Q: The target is the HTH-type transcriptional repressor NemR from Escherichia coli: MNKHTEHDTREHLLATGEQLCLQRGFTGMGLSELLKTAEVPKGSFYHYFRSKEAFGVAMLERHYAAYHQRLTELLQSGEGNYRDRILAYYQQTLNQFCQHGTISGCLTVKLSAEVCDLSEDMRSAMDKGARGVIALLSQALENGRENHCLTFCGEPLQQAQVLYALWLGANLQAKISRSFEPLENALAHVKNIIATPAV

The starting minibinder is: GLSPERVQLARLMLGFLRRAIRYIRGNGNNKKFIKDIKDLMDLVREVLRTGSNRLYRRVARAHYVIAERHQRRVFRVEERKRNGEPPSDSDDN

The predicted pose of the binder on its target:
Amino acid sequence: MNKHTEHDTREHLLATGEQLCLQRGFTGMGLSELLKTAEVPKGSFYHYFRSKEAFGVAMLERHYAAYHQRLTELLQSGEGNYRDRILAYYQQTLNQFCQHGTISGCLTVKLSAEVCDLSEDMRSAMDKGARGVIALLSQALENGRENHCLTFCGEPLQQAQVLYALWLGANLQAKISRSFEPLENALAHVKNIIATPAV
Amino acid sequence: GLSPERVQLARLMLGFLRRAIRYIRGNGNNKKFIKDIKDLMDLVREVLRTGSNRLYRRVARAHYVIAERHQRRVFRVEERKRNGEPPSDSDDN
Repeated sequence: MNKHTEHDTREHLLATGEQLCLQRGFTGMGLSELLKTAEVPKGSFYHYFRSKEAFGVAMLERHYAAYHQRLTELLQSGEGNYRDRILAYYQQTLNQFCQHGTISGCLTVKLSAEVCDLSEDMRSAMDKGARGVIALLSQALENGRENHCLTFCGEPLQQAQVLYALWLGANLQAKISRSFEPLENALAHVKNIIATPAV
Repeated sequence: GLSPERVQLARLMLGFLRRAIRYIRGNGNNKKFIKDIKDLMDLVREVLRTGSNRLYRRVARAHYVIAERHQRRVFRVEERKRNGEPPSDSDDN
């Protein structure tokens, strides 16, 4: 099997597993169901992953790698100044339809309560992923202040942690209530926290 | 009337929905999903035309309901393949 073909199958398994986890949680995702749904031969799972837990870690790492890349593109190459780009991060949560025509859930919101008690390696992968998001937000806040695009109180890292926590909570509340109000309120609060500099 | 913030969010949503339709047309062309998204886009345009906060709240609900329905439909197709059943016309529409 060449690396291109093996890579494609591995990616398909991870994508299928993510969709199953969004529906069933991690515990509820069975390996037999995963292989059948992905149309991969039974018994070949262990060619790709040492265990279900290792699969879970790889799935989370894949999720956060894609997330970090999209966020980097938004914050470094997005429209407007750094403040506009940070606000756009919150606004993109409203779109449940990703540009690939699939419905992406937030694996962090879906899985964190379940897996933190079940798997240290998955907990660690989620922690590392979240720290990467916070670091990207922190850098955008610092760059925005240095370029006179925005102001805020305190240190960039602490504000980035608050912004990320607020984003997670608002996203969860919006989904539960089927309402944009939690996201609207979070966005309004962020606009007060990272204000436009006085002229 | 709609706040400037709600106007901005409604316009952003139209952009995302247009891109989603373009992608779906190139990848399987699921006509029912496309229709649901088009109906949602029409509702968003009505919100922008009228400034109705009531219609805006309907958009929010419809947005999540359509997303949940599509996810459940994808799951049913994968379950039928697992059980040996062939896909049906309802899975594509």

A: All structures and binding outcomes here are computed predictions, not measurements.

Q: Should the binder substitutions Leu12Met, Phe16Tyr and His63Met, made together, be avoided?

A: Not necessarily; predicted binding is about the same, so the parent sequence stays. The pose shifts, with Met12 settling against target Gln91 and residue 16 moving from target Asn95 to Leu94. Met63 keeps the histidine's contacts with target Phe97 and Phe180 but loses Gln96.

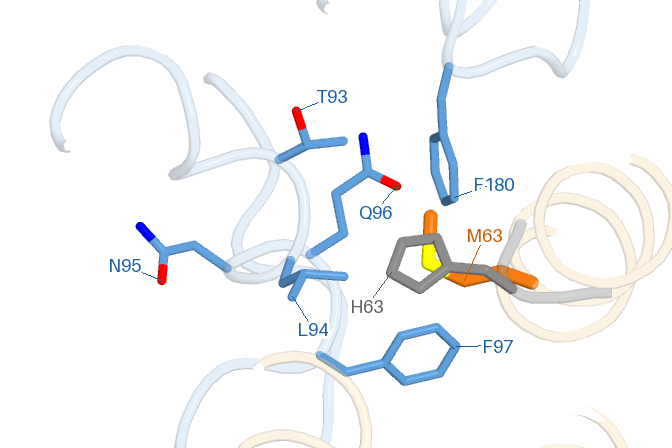
His63Met is shown with the old side chain gray, the new one orange, and target residues including Gln96, Phe97 and Phe180 blue. In every panel, a dashed line is a polar contact in that particular model; the text goes by what most predictions agree on, which may be fewer bonds.

Q: Is the candidate with Ala60Val, Arg61Glu, His70Tyr and Gln71Leu a poorer binder than the parent sequence?

A: No, it is modelled as equivalent, and is not kept. Val60 lies against target Ser179 and Phe180 as alanine does, and residue 61 remains peripheral. In a shifted pose, residue 70 leaves target Ile103 while Leu71 reaches Gly101 and Thr102, so gains and losses may cancel.

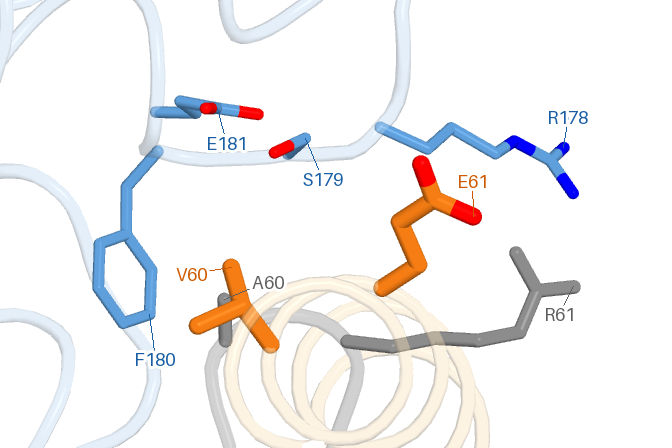
Ala60Val and Arg61Glu appear with target Arg178, Ser179, Phe180 and Glu181.

Q: If Ala60Trp were the only difference from the parent sequence, would binding remain the same?

A: No, predicted binding falls sharply, and alanine stays. Its methyl group rests on target Ser179 and Phe180, where a bulky indole may be hard to accommodate. The candidate cannot be placed reliably on the target, so crowding is only an inference.

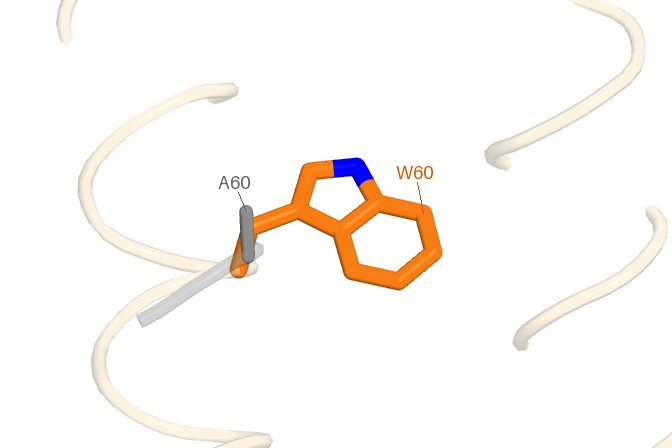
Ala60Trp is shown with the old binder overlaid on the new pose.

Q: Should Tyr64His be avoided?

A: Probably; predicted binding seems to drop, and tyrosine stays. Tyr64 spans target Gln96, Ala174, Lys175, Arg178 and Phe180, whereas histidine meets only Phe97 and Arg178. The binder shifts, and its Glu68 loses a salt bridge to target Arg178. The smaller, more polar ring may fill this site less well.

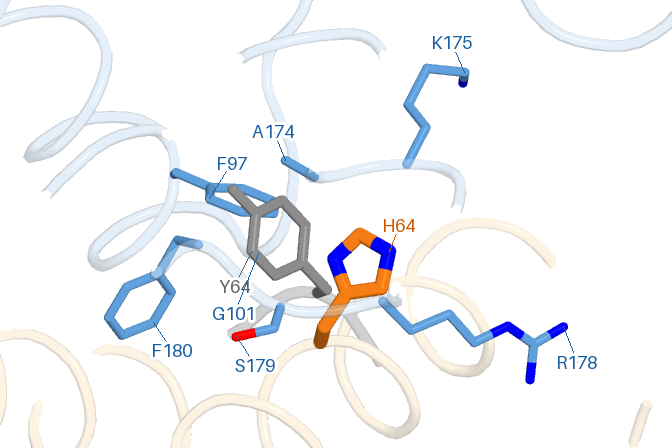
Tyr64His appears among target Phe97, Ala174, Lys175, Arg178 and Phe180.

Q: Is the Leu9Arg candidate a poorer binder than the parent sequence?

A: No, it is predicted to bind better and becomes the parent sequence. In the binder's first helix, Leu9 touches only target Leu94. Arginine keeps that contact, adds Cys98, hydrogen-bonds to Gln91 and forms a salt bridge with Glu184. Its hydrocarbon stem plausibly stands in for leucine while its charged tip reaches polar partners. Binder Arg19 also gains a hydrogen bond to the target's Gln99 backbone.

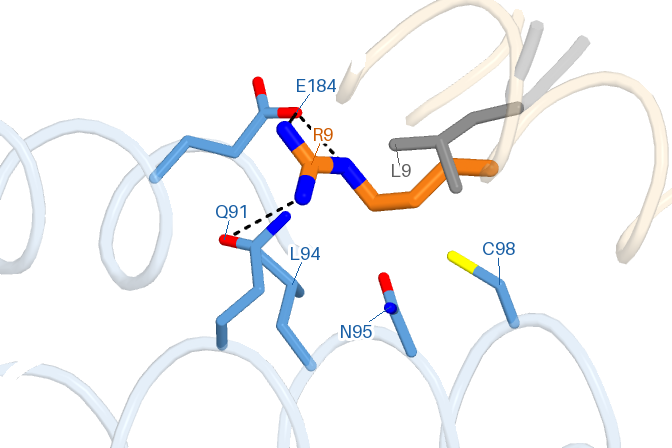
Leu9Arg appears with target Gln91, Leu94, Cys98 and Glu184, with the old binder overlaid on the new pose.

Q: With Met13Trp, Arg61Asn and Ala67His, would binding remain the same?

A: No, it is expected to fall steeply, so none is kept. Trp13 retains target Cys98 and Phe180, residue 61 moves its hydrogen bond from target Ser177 to Ser179, and His67 bonds to the target backbone at Phe97 and Gly101. However, binder Phe16 loses the target's Gln99, His100 and Gly101. Added bulk may displace it, but no single substitution can be blamed.

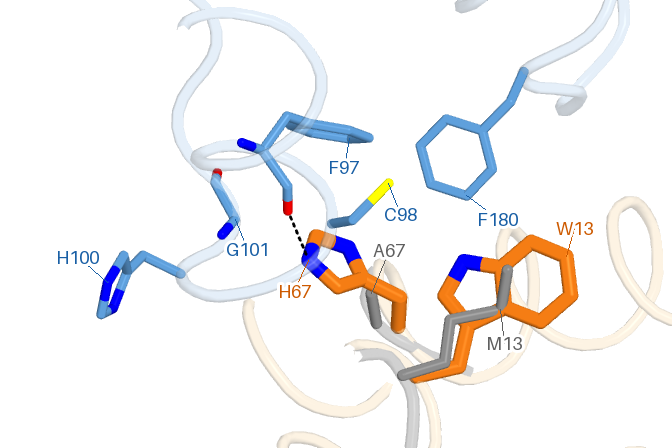
Ala67His and Met13Trp appear with target Phe97, Cys98, Gly101 and Phe180.

Q: Should the combination of Arg9Met, Arg19Asn, Tyr56Ile and Phe75Ile be avoided?

A: Yes, computed binding is far weaker, and the parent sequence stands. The substitutions remove the groups through which Arg9 and Tyr56 bond to target Glu184, shorten the side chain reaching target Gln99, and take a ring off target Leu20, Gln23 and Arg24. With no trustworthy pose, it is unclear which loss matters most.

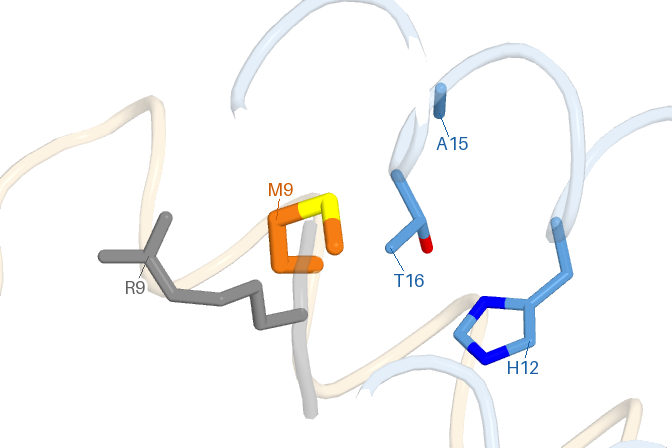
Arg9Met appears with target His12, Ala15 and Thr16, with the old binder overlaid on the new pose.

Q: Does His63Met alone make a poorer binder?

A: No, an equivalent one in the prediction, and it is not adopted. In the binder's third helix, His63 touches target Phe97 and Phe180 and hydrogen-bonds to the Cys98 backbone. Methionine lacks that bond but lies against Cys98 and Phe180, so nonpolar contact may compensate.

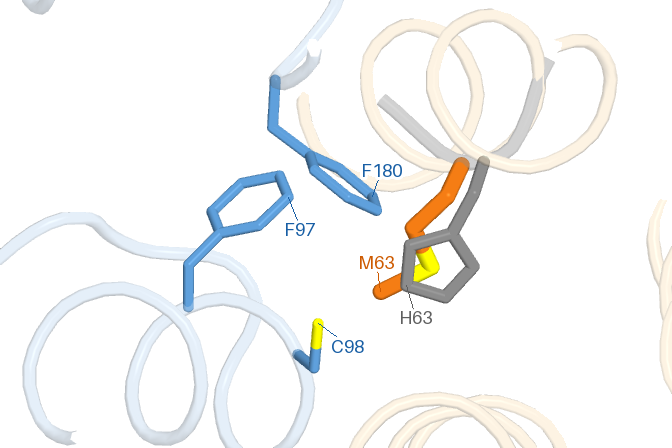
His63Met appears beside target Phe97, Cys98 and Phe180.

Q: If Leu12Met, Phe16Tyr and His63Met were made now, with Arg9 present, would binding remain the same?

A: No, it is predicted to increase, and all three join the parent sequence. The contacts explain little: residue 12 still covers target Asn95, Cys98 and Gln99, residue 16 still covers Gln99, His100 and Gly101, and Met63 touches Phe97 and Phe180. Since this trio is neutral in the starting design, its value appears to depend on Arg9.

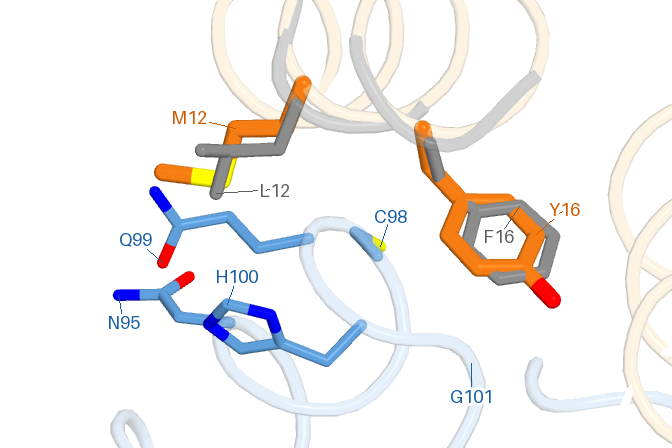
Phe16Tyr and Leu12Met appear along target Asn95, Cys98, Gln99, His100 and Gly101.

Q: Should Met12Leu with Val65Trp and Arg82Asn be avoided?

A: Yes, modelled binding drops, so the candidate is discarded. Leu12 keeps methionine's partners, but Trp65 loses valine's contact with target Arg178. The shorter Asn82 gives up a hydrogen bond to the target's Thr37 backbone and only grazes Glu39. Any of the three could contribute.

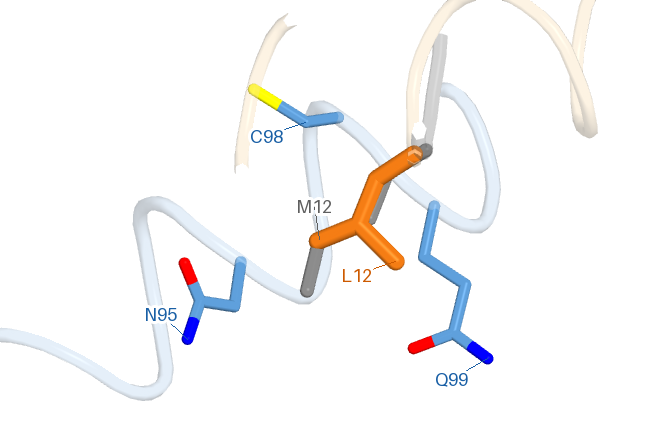
Met12Leu appears beside target Asn95, Cys98 and Gln99.

Q: Is the candidate with Tyr16Phe, Leu55Lys and Met63Tyr a poorer binder?

A: No, it is predicted to be slightly better and becomes the parent sequence. Tyr63 keeps methionine's contacts with target Phe97 and Phe180 and adds hydrogen bonds to the backbone of Phe97 and Cys98. Phe16 keeps the same neighbours, and residue 55 has no lasting target contact either way. A ring with a hydroxyl plausibly suits aromatic neighbours beside accessible backbone, though Tyr63 is not tested alone.

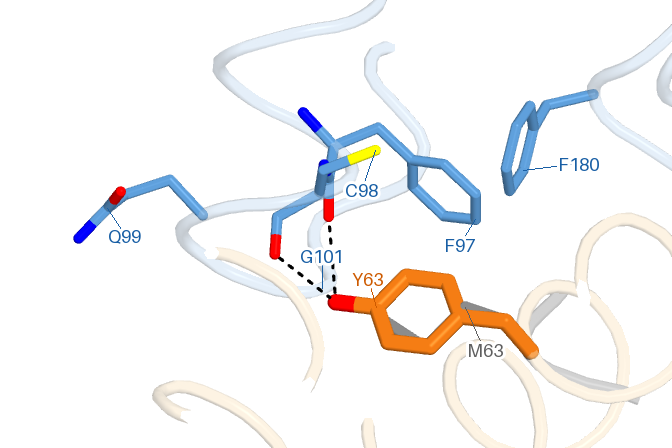
Met63Tyr appears among target Phe97, Cys98 and Phe180.

Q: Would binding remain the same with Met13Ile, Phe16Tyr, Tyr56Trp and His70Phe?

A: No, computed binding rises slightly, and all four are carried forward. Ile13 stays on target Cys98 and Phe180, though without Met13's backbone hydrogen bond. Trp56, like tyrosine, touches target Phe180 and hydrogen-bonds to Glu184. Residue 16 keeps its partners, and residue 70 stays off the interface. These contacts leave the small gain unexplained.

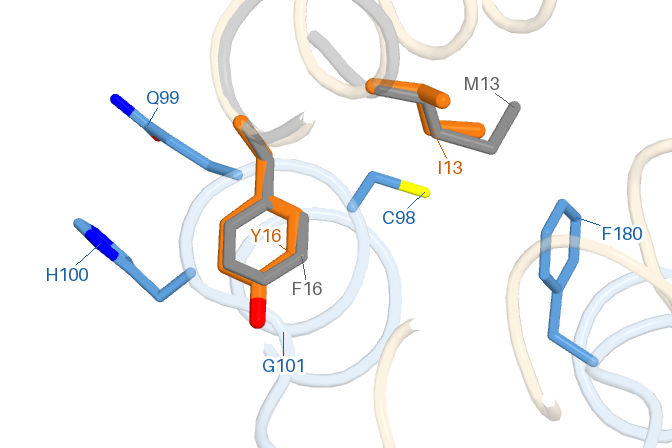
Phe16Tyr and Met13Ile appear with target Cys98, Gln99, His100, Gly101 and Phe180.

Q: Should Arg6Asn, Ala60Trp and Gln71Ser together be avoided?

A: Yes, predicted binding weakens, and the parent sequence stays. Trp60 does find room here, against target Leu94, Cys98, Phe180 and Glu184, but binder Ile13 and Trp56 come off Phe180. Asn6 offers target Glu184 a hydrogen bond in place of a salt bridge, and binder Arg9 loses its bridge too. Ser71 gives up only glancing contacts. The indole may gain its place at its neighbours' expense.

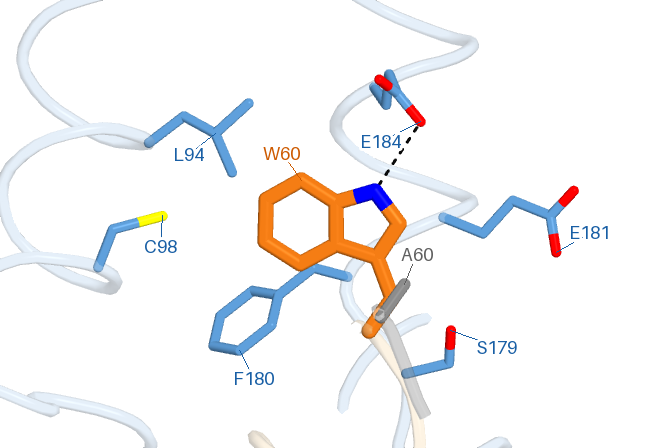
Ala60Trp appears with target Leu94, Cys98, Phe180 and Glu184.

Q: Is the candidate with Met12Gln, Trp56Tyr and Gln71Lys a poorer binder?

A: Yes, it is modelled as poorer and is set aside. The more polar Gln12 loses target Asn95, while binder Arg9 loses its hydrogen bond to that residue and its contact with target Leu94. Tyr56 keeps tryptophan's partners, and residue 71 remains marginal. A looser fit of the first helix is one possible cause.

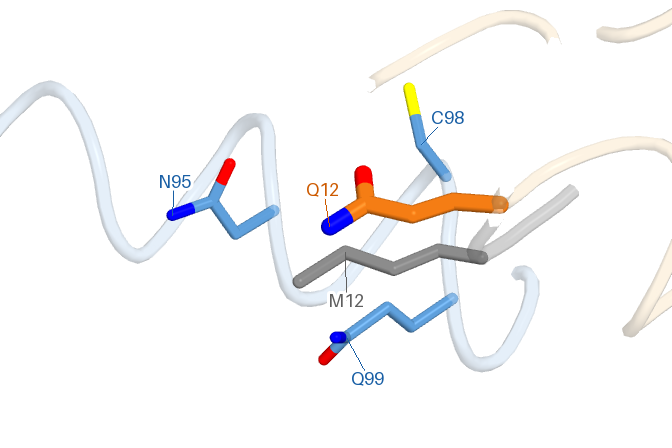
Met12Gln appears beside target Asn95, Cys98 and Gln99.

Q: If Ala60Gln, Tyr64Phe and Gln71Glu were the only differences, would binding remain the same?

A: Yes, roughly, according to the prediction, so the parent sequence is unchanged. Flexible Gln60 hydrogen-bonds to target Ser179 and the Phe180 backbone, Phe64 occupies much the same site as tyrosine, and Glu71 reaches target Thr102. Binder Arg9 and Trp56 lose their bonds to target Glu184, perhaps offsetting the gains.

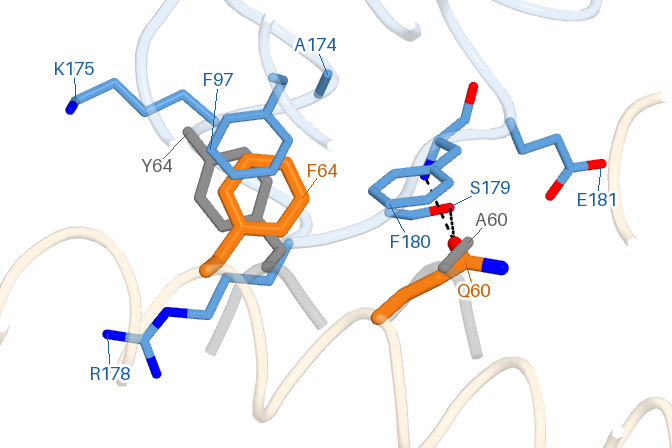
Tyr64Phe and Ala60Gln appear with target Phe97, Ala174, Arg178, Ser179 and Phe180.

Q: Should Arg9Leu with Ile13Met and Tyr16Phe be avoided?

A: Not necessarily; the set is predicted to be neutral, and is not kept. Leu9 holds target Leu94 and Cys98 but loses the bonds to Asn95 and Glu184. Met13 regains a backbone hydrogen bond with target Cys98, and Phe16 keeps its partners. Arginine's earlier benefit thus seems to depend on context, and other contacts may now suffice.

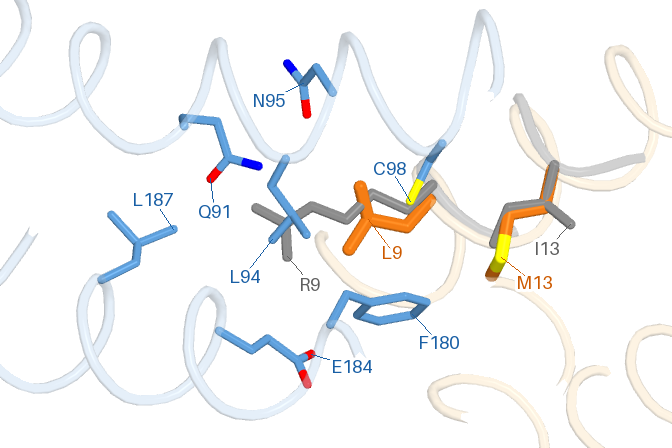
Arg9Leu and Ile13Met appear with target Leu94, Asn95, Cys98, Phe180 and Glu184.

Q: Which design comes out best overall?

A: It is this sequence: GLSPERVQRARMILGYLRRAIRYIRGNGNNKKFIKDIKDLMDLVREVLRTGSNRKWRRVARAYYVIAERFQRRVFRVEERKRNGEPPSDSDDN

It carries Leu9Arg, Leu12Met, Met13Ile, Phe16Tyr, Leu55Lys, Tyr56Trp, His63Tyr and His70Phe. It is predicted to bind far better than the start, with a confidently modelled interface.

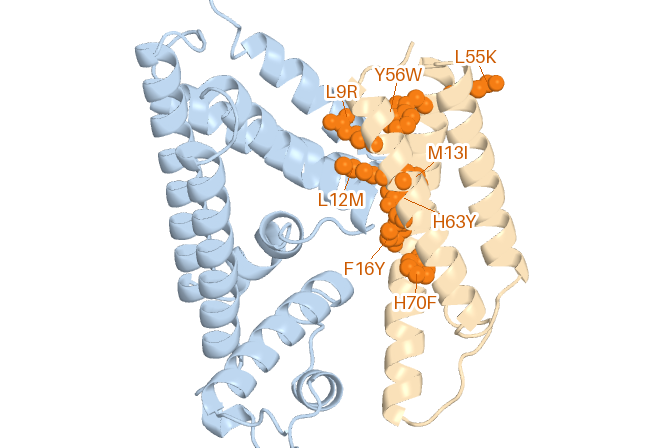
The final complex shows the target in pale blue and the binder in pale orange, with side chains that differ from the start as orange spheres.

Q: What does this target want from a binder?

A: The predictions favor two helices covering target Phe97, Cys98 and Phe180, with polar bonds around that nonpolar patch. On the binder's first helix, they favor arginines at 6 and 9 facing target Glu184, although leucine can serve at 9 in some backgrounds. Positions 12 and 13 suit nonpolar side chains such as methionine and isoleucine, 16 takes phenylalanine or tyrosine, and Arg19 reaches the target's Gln99 backbone.

On the third helix, they favor hydrogen-bonding aromatics at 56 and 63, alanine at 60, and tyrosine at 64. Valine or glutamine at 60 and phenylalanine at 64 are tolerated in combinations.

They disfavor tryptophan at 60 and probably histidine at 64. From grouped substitutions only, they also argue against enlarging 13 and 67 together, placing glutamine at 12, and removing several polar links to target Glu184 and Gln99 at once.